# Editing an antibody against an AsnC/Lrp ligand-binding domain

The target is an AsnC/Lrp ligand-binding domain-containing transcription regulator from unclassified Theionarchaea, possibly just one domain of it. The site spans helices, loops and a short strand, mixing lysines and acidic residues with hydrophobic side chains.

Target sequence: MSFVSKCFENVHQILGIKVEPGTEDQIKKELKKAKEVAAVYTSLGEYDIIALLDIEDSKELTDFVVNKVRNLKGVIDTRTTLIKK

Starting antibody Fv: VH: QVQLVQSGAEVKKPGASVKVSCKASGYTFTSHKINWMRQAPGQGLEWMGWINPSSGYTTYADKFQGRVTFTLDTSISTAYMELSRLRSDDTAVYYCAREDSDTFISLWDYWGQGTLVTVSS VL: DVVMTQSPLSLPVTLGQPASISCRSSQSLENPLGNIRLHWYLQKPGQSPQLLIYLVDDRASGVPDRFSGSGSGTDFTLKISRVEAEDVGVYYCMQDIQKPYTFGQGTKLEIK

A model of the two together, with the target as the first chain:
Amino acid sequence: MSFVSKCFENVHQILGIKVEPGTEDQIKKELKKAKEVAAVYTSLGEYDIIALLDIEDSKELTDFVVNKVRNLKGVIDTRTTLIKK
Amino acid sequence: QVQLVQSGAEVKKPGASVKVSCKASGYTFTSHKINWMRQAPGQGLEWMGWINPSSGYTTYADKFQGRVTFTLDTSISTAYMELSRLRSDDTAVYYCAREDSDTFISLWDYWGQGTLVTVSS
Amino acid sequence: DVVMTQSPLSLPVTLGQPASISCRSSQSLENPLGNIRLHWYLQKPGQSPQLLIYLVDDRASGVPDRFSGSGSGTDFTLKISRVEAEDVGVYYCMQDIQKPYTFGQGTKLEIK
Repeated sequence: MSFVSKCFENVHQILGIKVEPGTEDQIKKELKKAKEVAAVYTSLGEYDIIALLDIEDSKELTDFVVNKVRNLKGVIDTRTTLIKK
Repeated sequence: QVQLVQSGAEVKKPGASVKVSCKASGYTFTSHKINWMRQAPGQGLEWMGWINPSSGYTTYADKFQGRVTFTLDTSISTAYMELSRLRSDDTAVYYCAREDSDTFISLWDYWGQGTLVTVSS
Repeated sequence: DVVMTQSPLSLPVTLGQPASISCRSSQSLENPLGNIRLHWYLQKPGQSPQLLIYLVDDRASGVPDRFSGSGSGTDFTLKISRVEAEDVGVYYCMQDIQKPYTFGQGTKLEIK
């Protein structure tokens, strides 16, 4: 079991977030308040922010992404990748 | 205006079951998890688990796994906690609490008034 | 399980004097991104618990600014700058970063 695997063993999803330029730090600050969010990274690829999520319930996941994350000022788009364990 | 109203006190014998209700009003019932806690006389609070009314999904603390069941009746905005095979050390005040879902913080912002369950021979 | 240990368990205070309550966790409540999920609840006599402080140091709605929280890692403190009669009750720290969510034993604040 790798160090990363031990630190994030409850992670169920990877959330890519595309944001308006200049909103990255505020969006990361808001995401850090959520208990569903295990980690937040700035990304240089297709997405500006990568969030690791710990959400067991599929309806809870949909509600979190659609009704909370996408409602943050500056969020343009999101992509959810499920992690099978 | 958010309000959680619990069922009244109950007296049970060891080995019986109890079912406590928690009726919610003033908000969209299916949008918020319901957490259950208990407090034995003269002791602190203990988390029992939660139920998500939108999916029916539940999580139980390991200590209660196999003895506790959370259920719902969404038509009357009511959550239920049933605890089986009661023992004298299950004597406690049982609380329901709403988990805030309107922010990212997920706090227990409204609590029911508590339901005393007494288990005696 | 994360064990939450409060001290003191009994805290008699003279009206108008400061009070301080300690809470220690058996493991860090910080995740790698610095999110610290430590909360304080107050249970006044005959009432249900009510949220007082969340995320270490943020006051819940309606909570007077004489209440403040601090701490990091495993050590947390709740302070009341000047105790008033309405502050009587049992104070609980609570963590919800890891299941099962756990409370401290409680600190009973009384006016002496």

Every structure and binding verdict here is computed from a modeled interface, not measured. Numbering is sequential along each chain, and VH and VL mark the binder's residues. Each variant is compared with the template, the best design so far.

## VH p.Ser101Asp + p.Phe104Tyr

VH Ser101 grazes target Lys68, while VH Phe104 nestles among target residues including Phe64, Val69 and Leu72. What happens when both become more polar?

Prediction: The pair is expected to reduce affinity sharply, and no reliable pose emerges. Burying a hydroxyl among hydrophobic groups may be costly, but neither edit is tested alone.

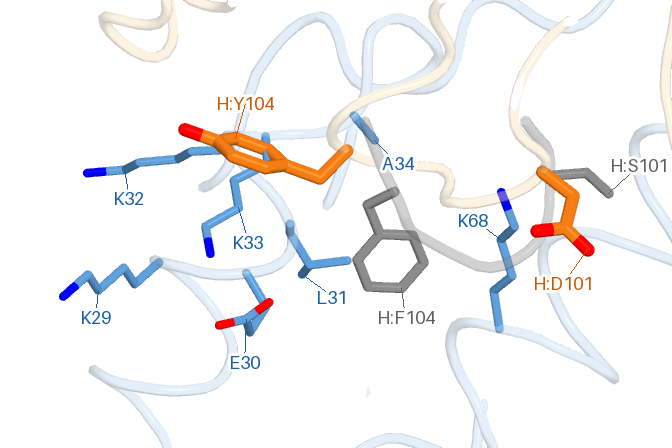
VH p.Ser101Asp + p.Phe104Tyr overlaid on the template's pose near target Glu30, Ala34 and Lys68, with old side chains gray, new ones orange and target residues blue. The close-ups each come from a single predicted structure, whose polar contacts are dashed; only those that persist from model to model count as bonds in the text.

## VH p.Asn52Ser + VL p.Asp96Asn

VH Asn52 hydrogen-bonds to target Asp57, and VL Asp96 forms a salt bridge with target Lys35. What follows from shortening one and neutralizing the other?

Prediction: This variant is predicted to bind more weakly. Its placement is uncertain, though either edit could weaken a polar link.

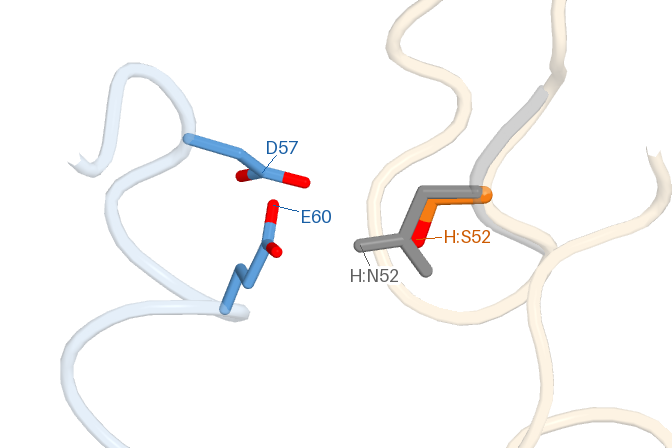
VH p.Asn52Ser overlaid on the template's pose near target Asp57 and Glu60.

## VH p.Ser54Lys

VH Ser54 makes a backbone hydrogen bond with target Lys59. How does a long, positive side chain fare here?

Prediction: Expected affinity hardly moves, so the template stays. Lysine keeps the bond, rests against target Lys59 and forms a salt bridge with target Asp63. The cost of immobilizing a flexible, hydrated side chain may cancel the benefit.

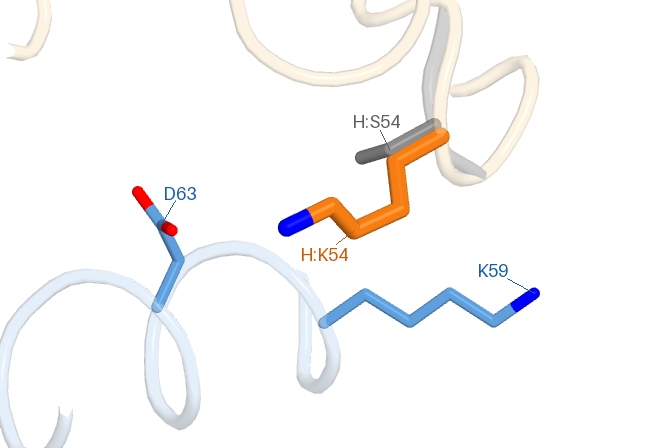
VH p.Ser54Lys with target Lys59 and Asp63.

## VH p.Ser55Ala + VL p.Arg37Leu

VH Ser55 hydrogen-bonds to target Asp57 and touches Lys59. VL Arg37 bonds to the backbone of target Lys33 but lies against the like-charged Lys35. Do nonpolar replacements suit?

Prediction: The result is a large predicted loss, with no dependable pose. Neither new side chain can hydrogen-bond, which probably outweighs any relief from repulsion.

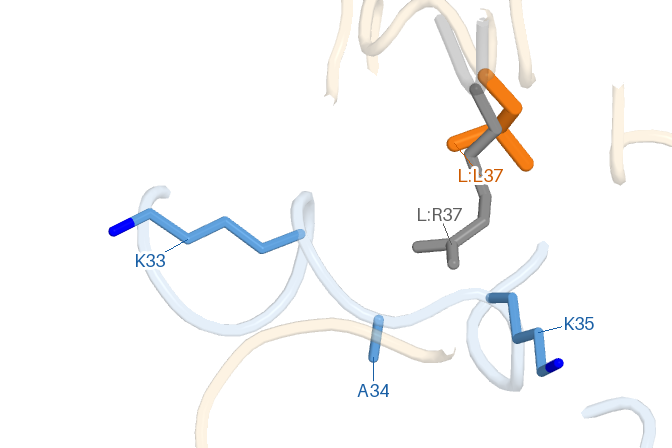
VL p.Arg37Leu overlaid on the template's pose near target Lys33, Ala34 and Lys35.

## VH p.Ser106Glu + VL p.Leu33Lys

VH Ser106 touches target Lys35, and VL Leu33 covers target Lys32 and Ala38 through Val40. What do two added charges do?

Prediction: Modeled binding is about level, and neither edit is kept. In a shifted pose, both new residues hydrogen-bond to target backbone, and the glutamate pairs with target Lys68. Its closeness to target Glu36, and a lost bond between VH Ser55 and target Asp57, may offset those additions.

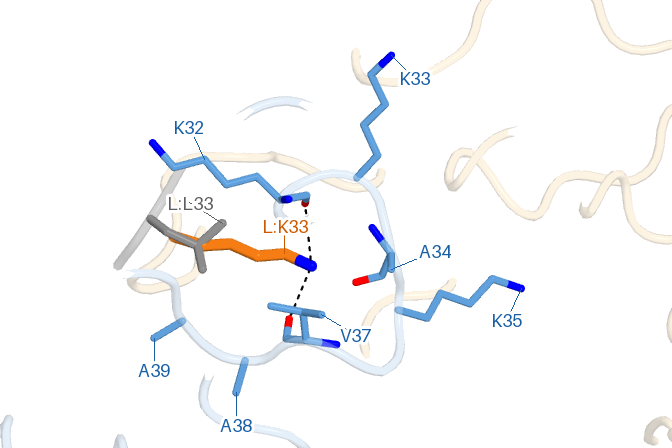
VL p.Leu33Lys with target Lys32, Ala34 and Val37.

## VL p.Leu33Asp

The same VL leucine lies along the target strand at Ala38 through Val40. How does a small acid compare?

Prediction: Aspartate is expected to enhance affinity and joins the template. It only brushes the strand and target Lys32, so direct contacts do not explain the gain. Attraction to nearby target lysines is one possibility.

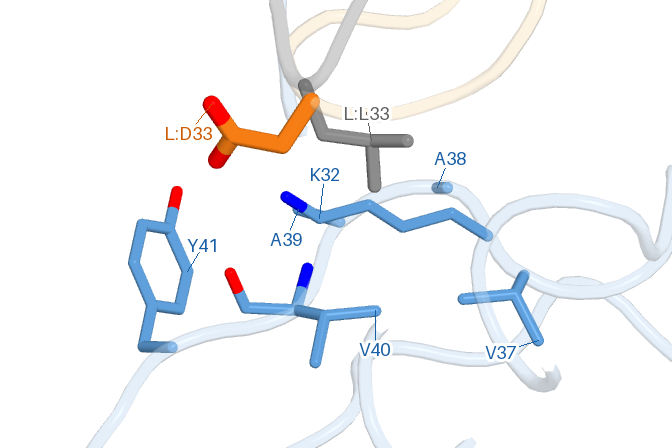
VL p.Leu33Asp with target Lys32 and Val37 through Tyr41.

## VH p.Thr103Trp

VH Thr103 makes a backbone hydrogen bond with target Lys68. What does a bulky aromatic side chain bring?

Prediction: Tryptophan is expected to hurt badly, and the model cannot place the binder with confidence. The indole may crowd the target or distort CDR-H3 beside VH Phe104.

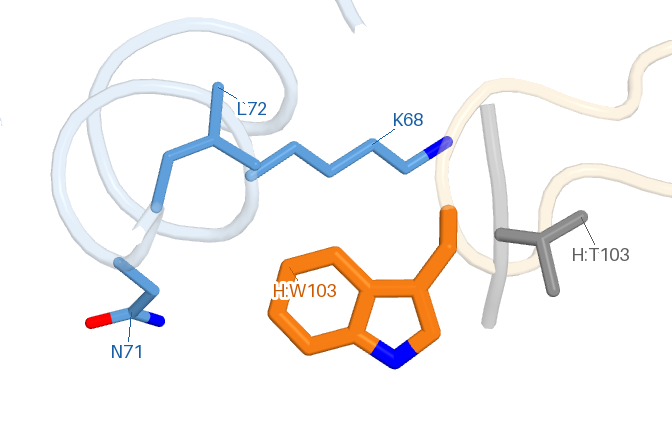
VH p.Thr103Trp with target Lys68, Asn71 and Leu72.

## VH p.Ser101Asp + VL p.Arg37Tyr

VH Ser101 scarcely reaches target Lys68, while VL Arg37 bonds to target backbone at Lys33 and touches Lys35. How do an acid and a phenol perform?

Prediction: They come out far behind in the prediction, without a settled pose. Tyrosine may be unable to reproduce arginine's backbone bonding, although the aspartate also appeared in an earlier large loss.

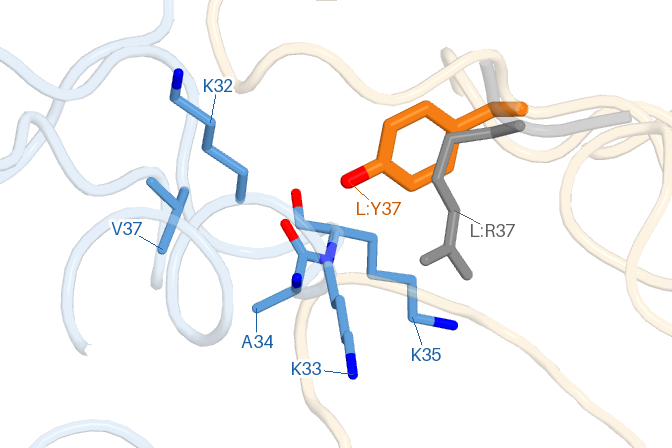
VL p.Arg37Tyr overlaid on the template's pose near target Lys32 through Lys35.

## VH p.Tyr57Phe

VH Tyr57 lies against target Glu56 and Asp57 and hydrogen-bonds to the former. What does removing its hydroxyl do?

Prediction: The variant is predicted to bind more tightly and becomes the template. The ring keeps both packing contacts without the bond, suggesting that the hydroxyl did not repay the cost of shedding water.

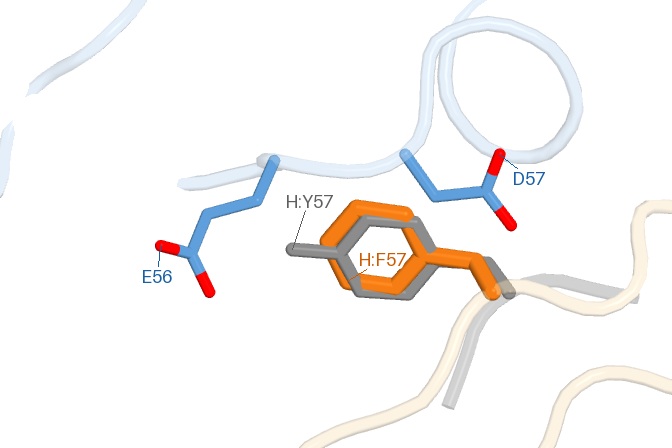
VH p.Tyr57Phe with target Glu56 and Asp57.

## VH p.Phe57Arg + p.Phe104Tyr

VH Phe57 rests on target Glu56 and Asp57, while VH Phe104 contacts a patch including target Leu31, Phe64 and Val69. How do a positive charge and a hydroxyl affect binding?

Prediction: A steep predicted loss follows, with no trustworthy pose. Both variants carrying VH Tyr104 fare poorly, consistent with a patch that disfavors the hydroxyl, but the arginine could also be responsible.

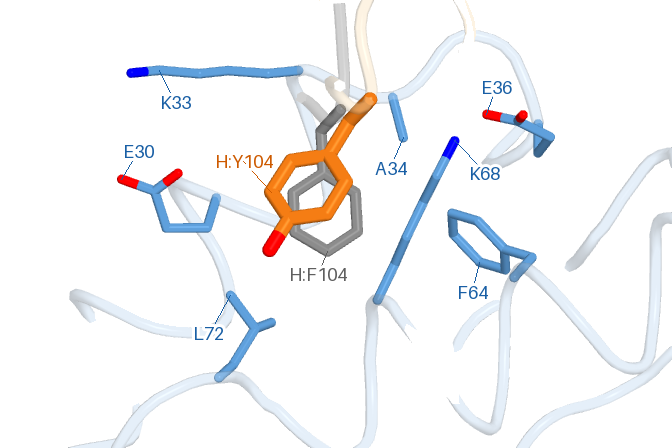
VH p.Phe104Tyr with target Ala34, Phe64, Lys68 and Leu72.

## VH p.Ser55Arg + VL p.Asn35Glu

VH Ser55 bonds to target Asp57 beside Lys59, and VL Asn35 now only skims target Lys32 and Lys33. What comes of charging both positions?

Prediction: These edits are expected to reduce affinity greatly. Neither forms a salt bridge: arginine just reaches target Thr62, and glutamate still skims the lysines. VH Asn52 and Phe57 also lose contacts, so arginine may be displacing CDR-H2, though its effect is not isolated.

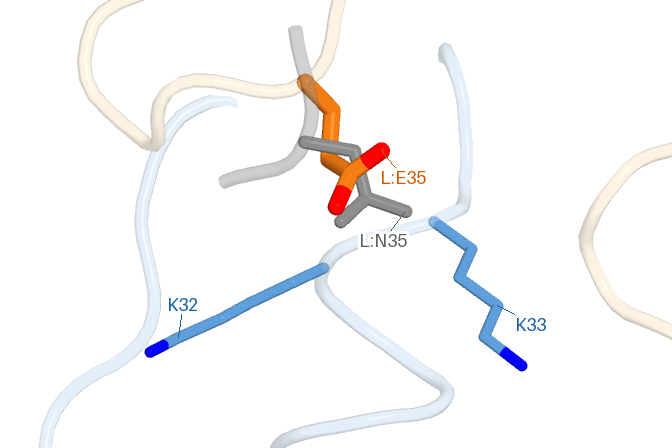
VL p.Asn35Glu with target Lys32 and Lys33.

## VH p.Asp100Asn

VH Asp100 has no lasting contact with the target. Does its charge matter?

Prediction: Computed affinity is essentially unchanged, and the template stands. Asparagine also stays clear of the target, a plausible reason, although neighboring VH Ser101 gains a backbone hydrogen bond with target Lys68.

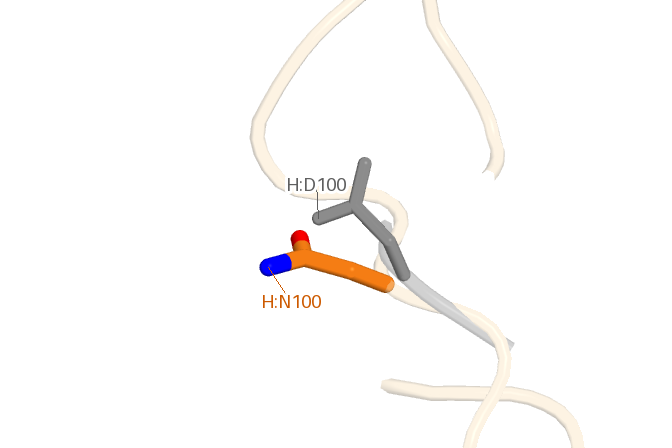
VH p.Asp100Asn, with no target residue near enough to draw.

## VH p.Asp100Asn + VL p.Tyr101Phe

VH Asp100 makes no steady contact, and VL Tyr101 lightly touches target Lys35. What if the amide edit accompanies removal of this hydroxyl?

Prediction: The pair comes out ahead in the prediction, and both edits are kept. VL Phe101 settles against target Lys35, which loses its salt bridge to VL Asp96. VH Lys33 gains a bridge to target Glu36, and VH Phe104 a backbone bond to target Ala34. Since the amide alone was neutral, the phenylalanine probably drives the gain, perhaps with its help.

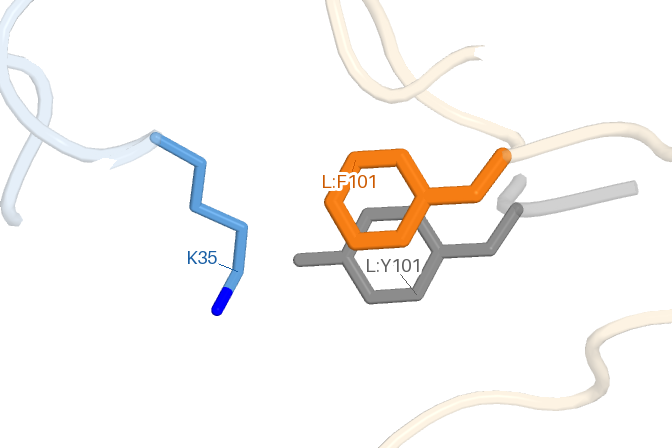
VL p.Tyr101Phe with target Lys35.

## VH p.Asn52Tyr + VL p.Asn31Leu

VH Asn52 bonds to target Asp57, and VL Asn31 touches target Ala38. How do an aromatic and an aliphatic replacement fare?

Prediction: Together they are expected to help, and both enter the template. Tyrosine lies across target Lys59 and Glu60 and hydrogen-bonds to Asp63, while leucine keeps the contact with target Ala38. VH Ser54 gains bonds to target Lys59 and Asp63, though VH Ser106 loses some bonding. Broader coverage of the helix may contribute, but the credit cannot be divided.

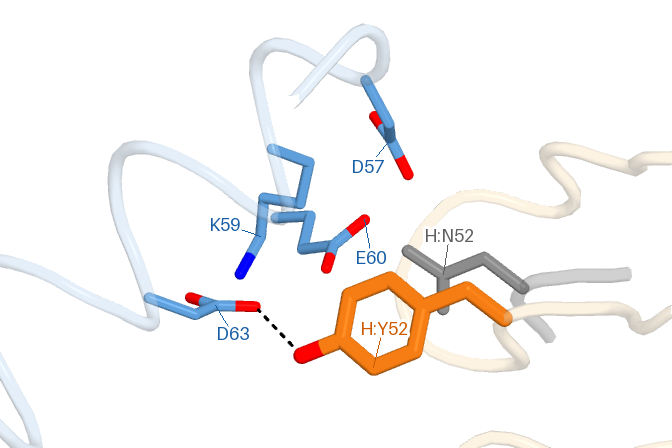
VH p.Asn52Tyr with target Asp57, Lys59, Glu60 and Asp63.

## VH p.Ser54Lys + p.Ser106Ala

VH Ser54 now bonds to target Lys59 and Asp63, and VH Ser106 to the backbone of target Lys35. What happens when both serines are replaced?

Prediction: The variant is predicted to bind far more weakly, and its pose is unresolved. Losing either hydroxyl could be the cause. The lysine was tolerated earlier, but VH Ser54 has since acquired new bonds, so alanine cannot take sole blame.

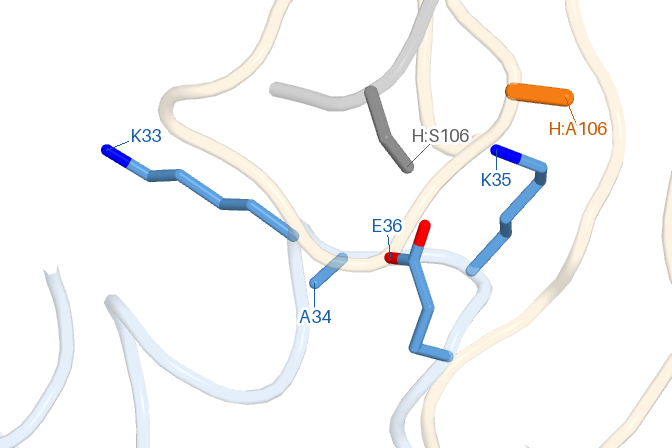
VH p.Ser106Ala overlaid on the template's pose near target Lys35 and Glu36.

## VL p.Pro32Leu

VL Pro32 leans on target Phe8. Does leucine behave differently?

Prediction: There is no appreciable predicted change, so proline stays. Leucine meets the same ring, suggesting that either nonpolar side chain serves.

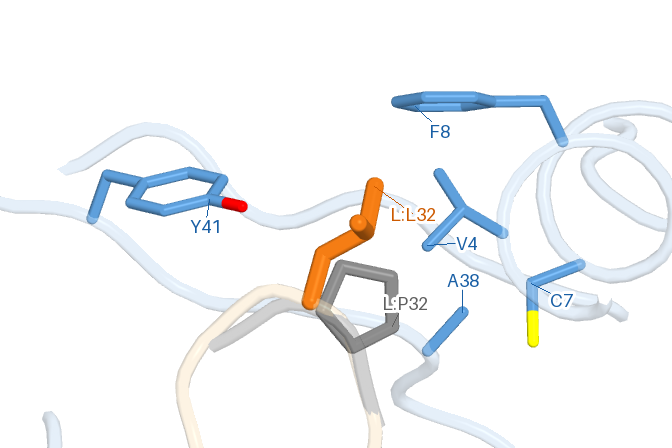
VL p.Pro32Leu with target Cys7, Phe8 and Tyr41.

## VH p.Tyr52Arg

VH Tyr52 spans target Lys59 and Glu60 and bonds to Asp63. How does arginine suit this partly acidic surface?

Prediction: It is expected to hurt severely. Arginine merely grazes target Asn71, while VH Lys33 loses its packing against target Glu60, and VH Trp50 against target Lys35. The ring's shape may hold an arrangement that positive charge cannot.

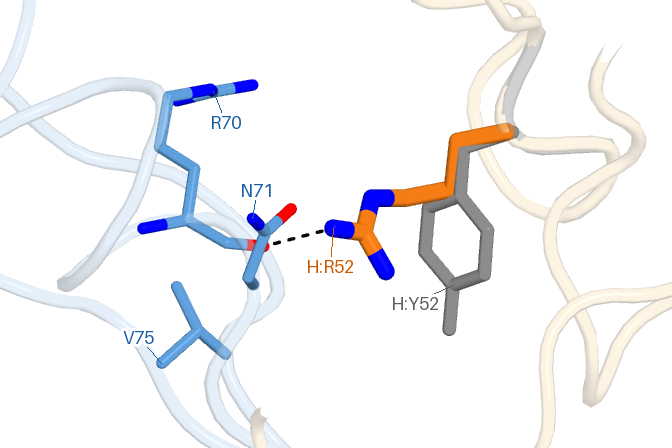
VH p.Tyr52Arg, with the template overlaid on the new pose, near target Arg70, Asn71 and Val75.

## The resulting design

The best design overall carries VH p.Asn52Tyr + p.Tyr57Phe + p.Asp100Asn and VL p.Asn31Leu + p.Leu33Asp + p.Tyr101Phe. It is predicted to bind much more tightly than the start, with a confidently modeled interface.

Its sequence: VH: QVQLVQSGAEVKKPGASVKVSCKASGYTFTSHKINWMRQAPGQGLEWMGWIYPSSGFTTYADKFQGRVTFTLDTSISTAYMELSRLRSDDTAVYYCARENSDTFISLWDYWGQGTLVTVSS VL: DVVMTQSPLSLPVTLGQPASISCRSSQSLELPDGNIRLHWYLQKPGQSPQLLIYLVDDRASGVPDRFSGSGSGTDFTLKISRVEAEDVGVYYCMQDIQKPFTFGQGTKLEIK

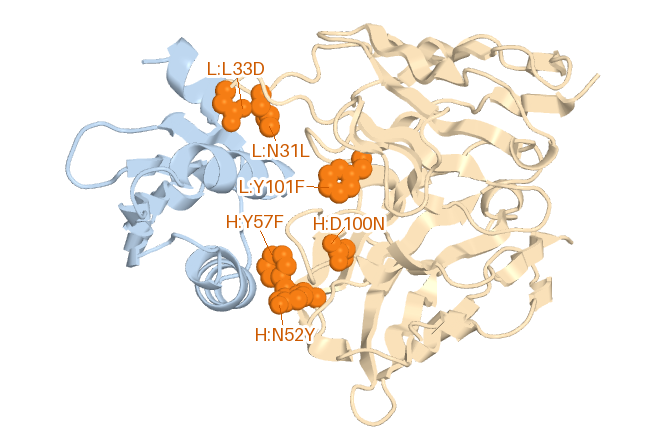
The whole final complex, with the target pale blue, the binder pale orange and side chains that differ from the start as orange spheres.

## What this target wants

The predictions favor aromatic packing: VH Phe104 among target Leu31, Phe64, Val69 and Leu72, VH Phe57 against target Glu56 and Asp57, and VL Phe101 against target Lys35. At VH position 52, the favored design has tyrosine, which both packs and bonds to target Asp63.

Around these rings, they favor keeping the small hydrogen-bonding residues VH Ser54, Ser55, Thr103 and Ser106. VL Arg37 bonds to target backbone from Lys32 through Ala34, and VL Asp33 ends up bonded to the backbone of target Val40. Salt bridges link VH Lys33 to target Glu36 and Glu60, and VH Glu99 to target Lys35, though neither binder position is varied.

The predictions most clearly disfavor tryptophan at VH 103 and arginine at VH 52. Paired edits also caution against tyrosine at VH 104, aspartate at VH 101, and replacing VH Ser55 or VL Arg37. On this charged surface, an added salt bridge need not improve predicted affinity, while a ring that keeps its packing and sheds a hydroxyl can.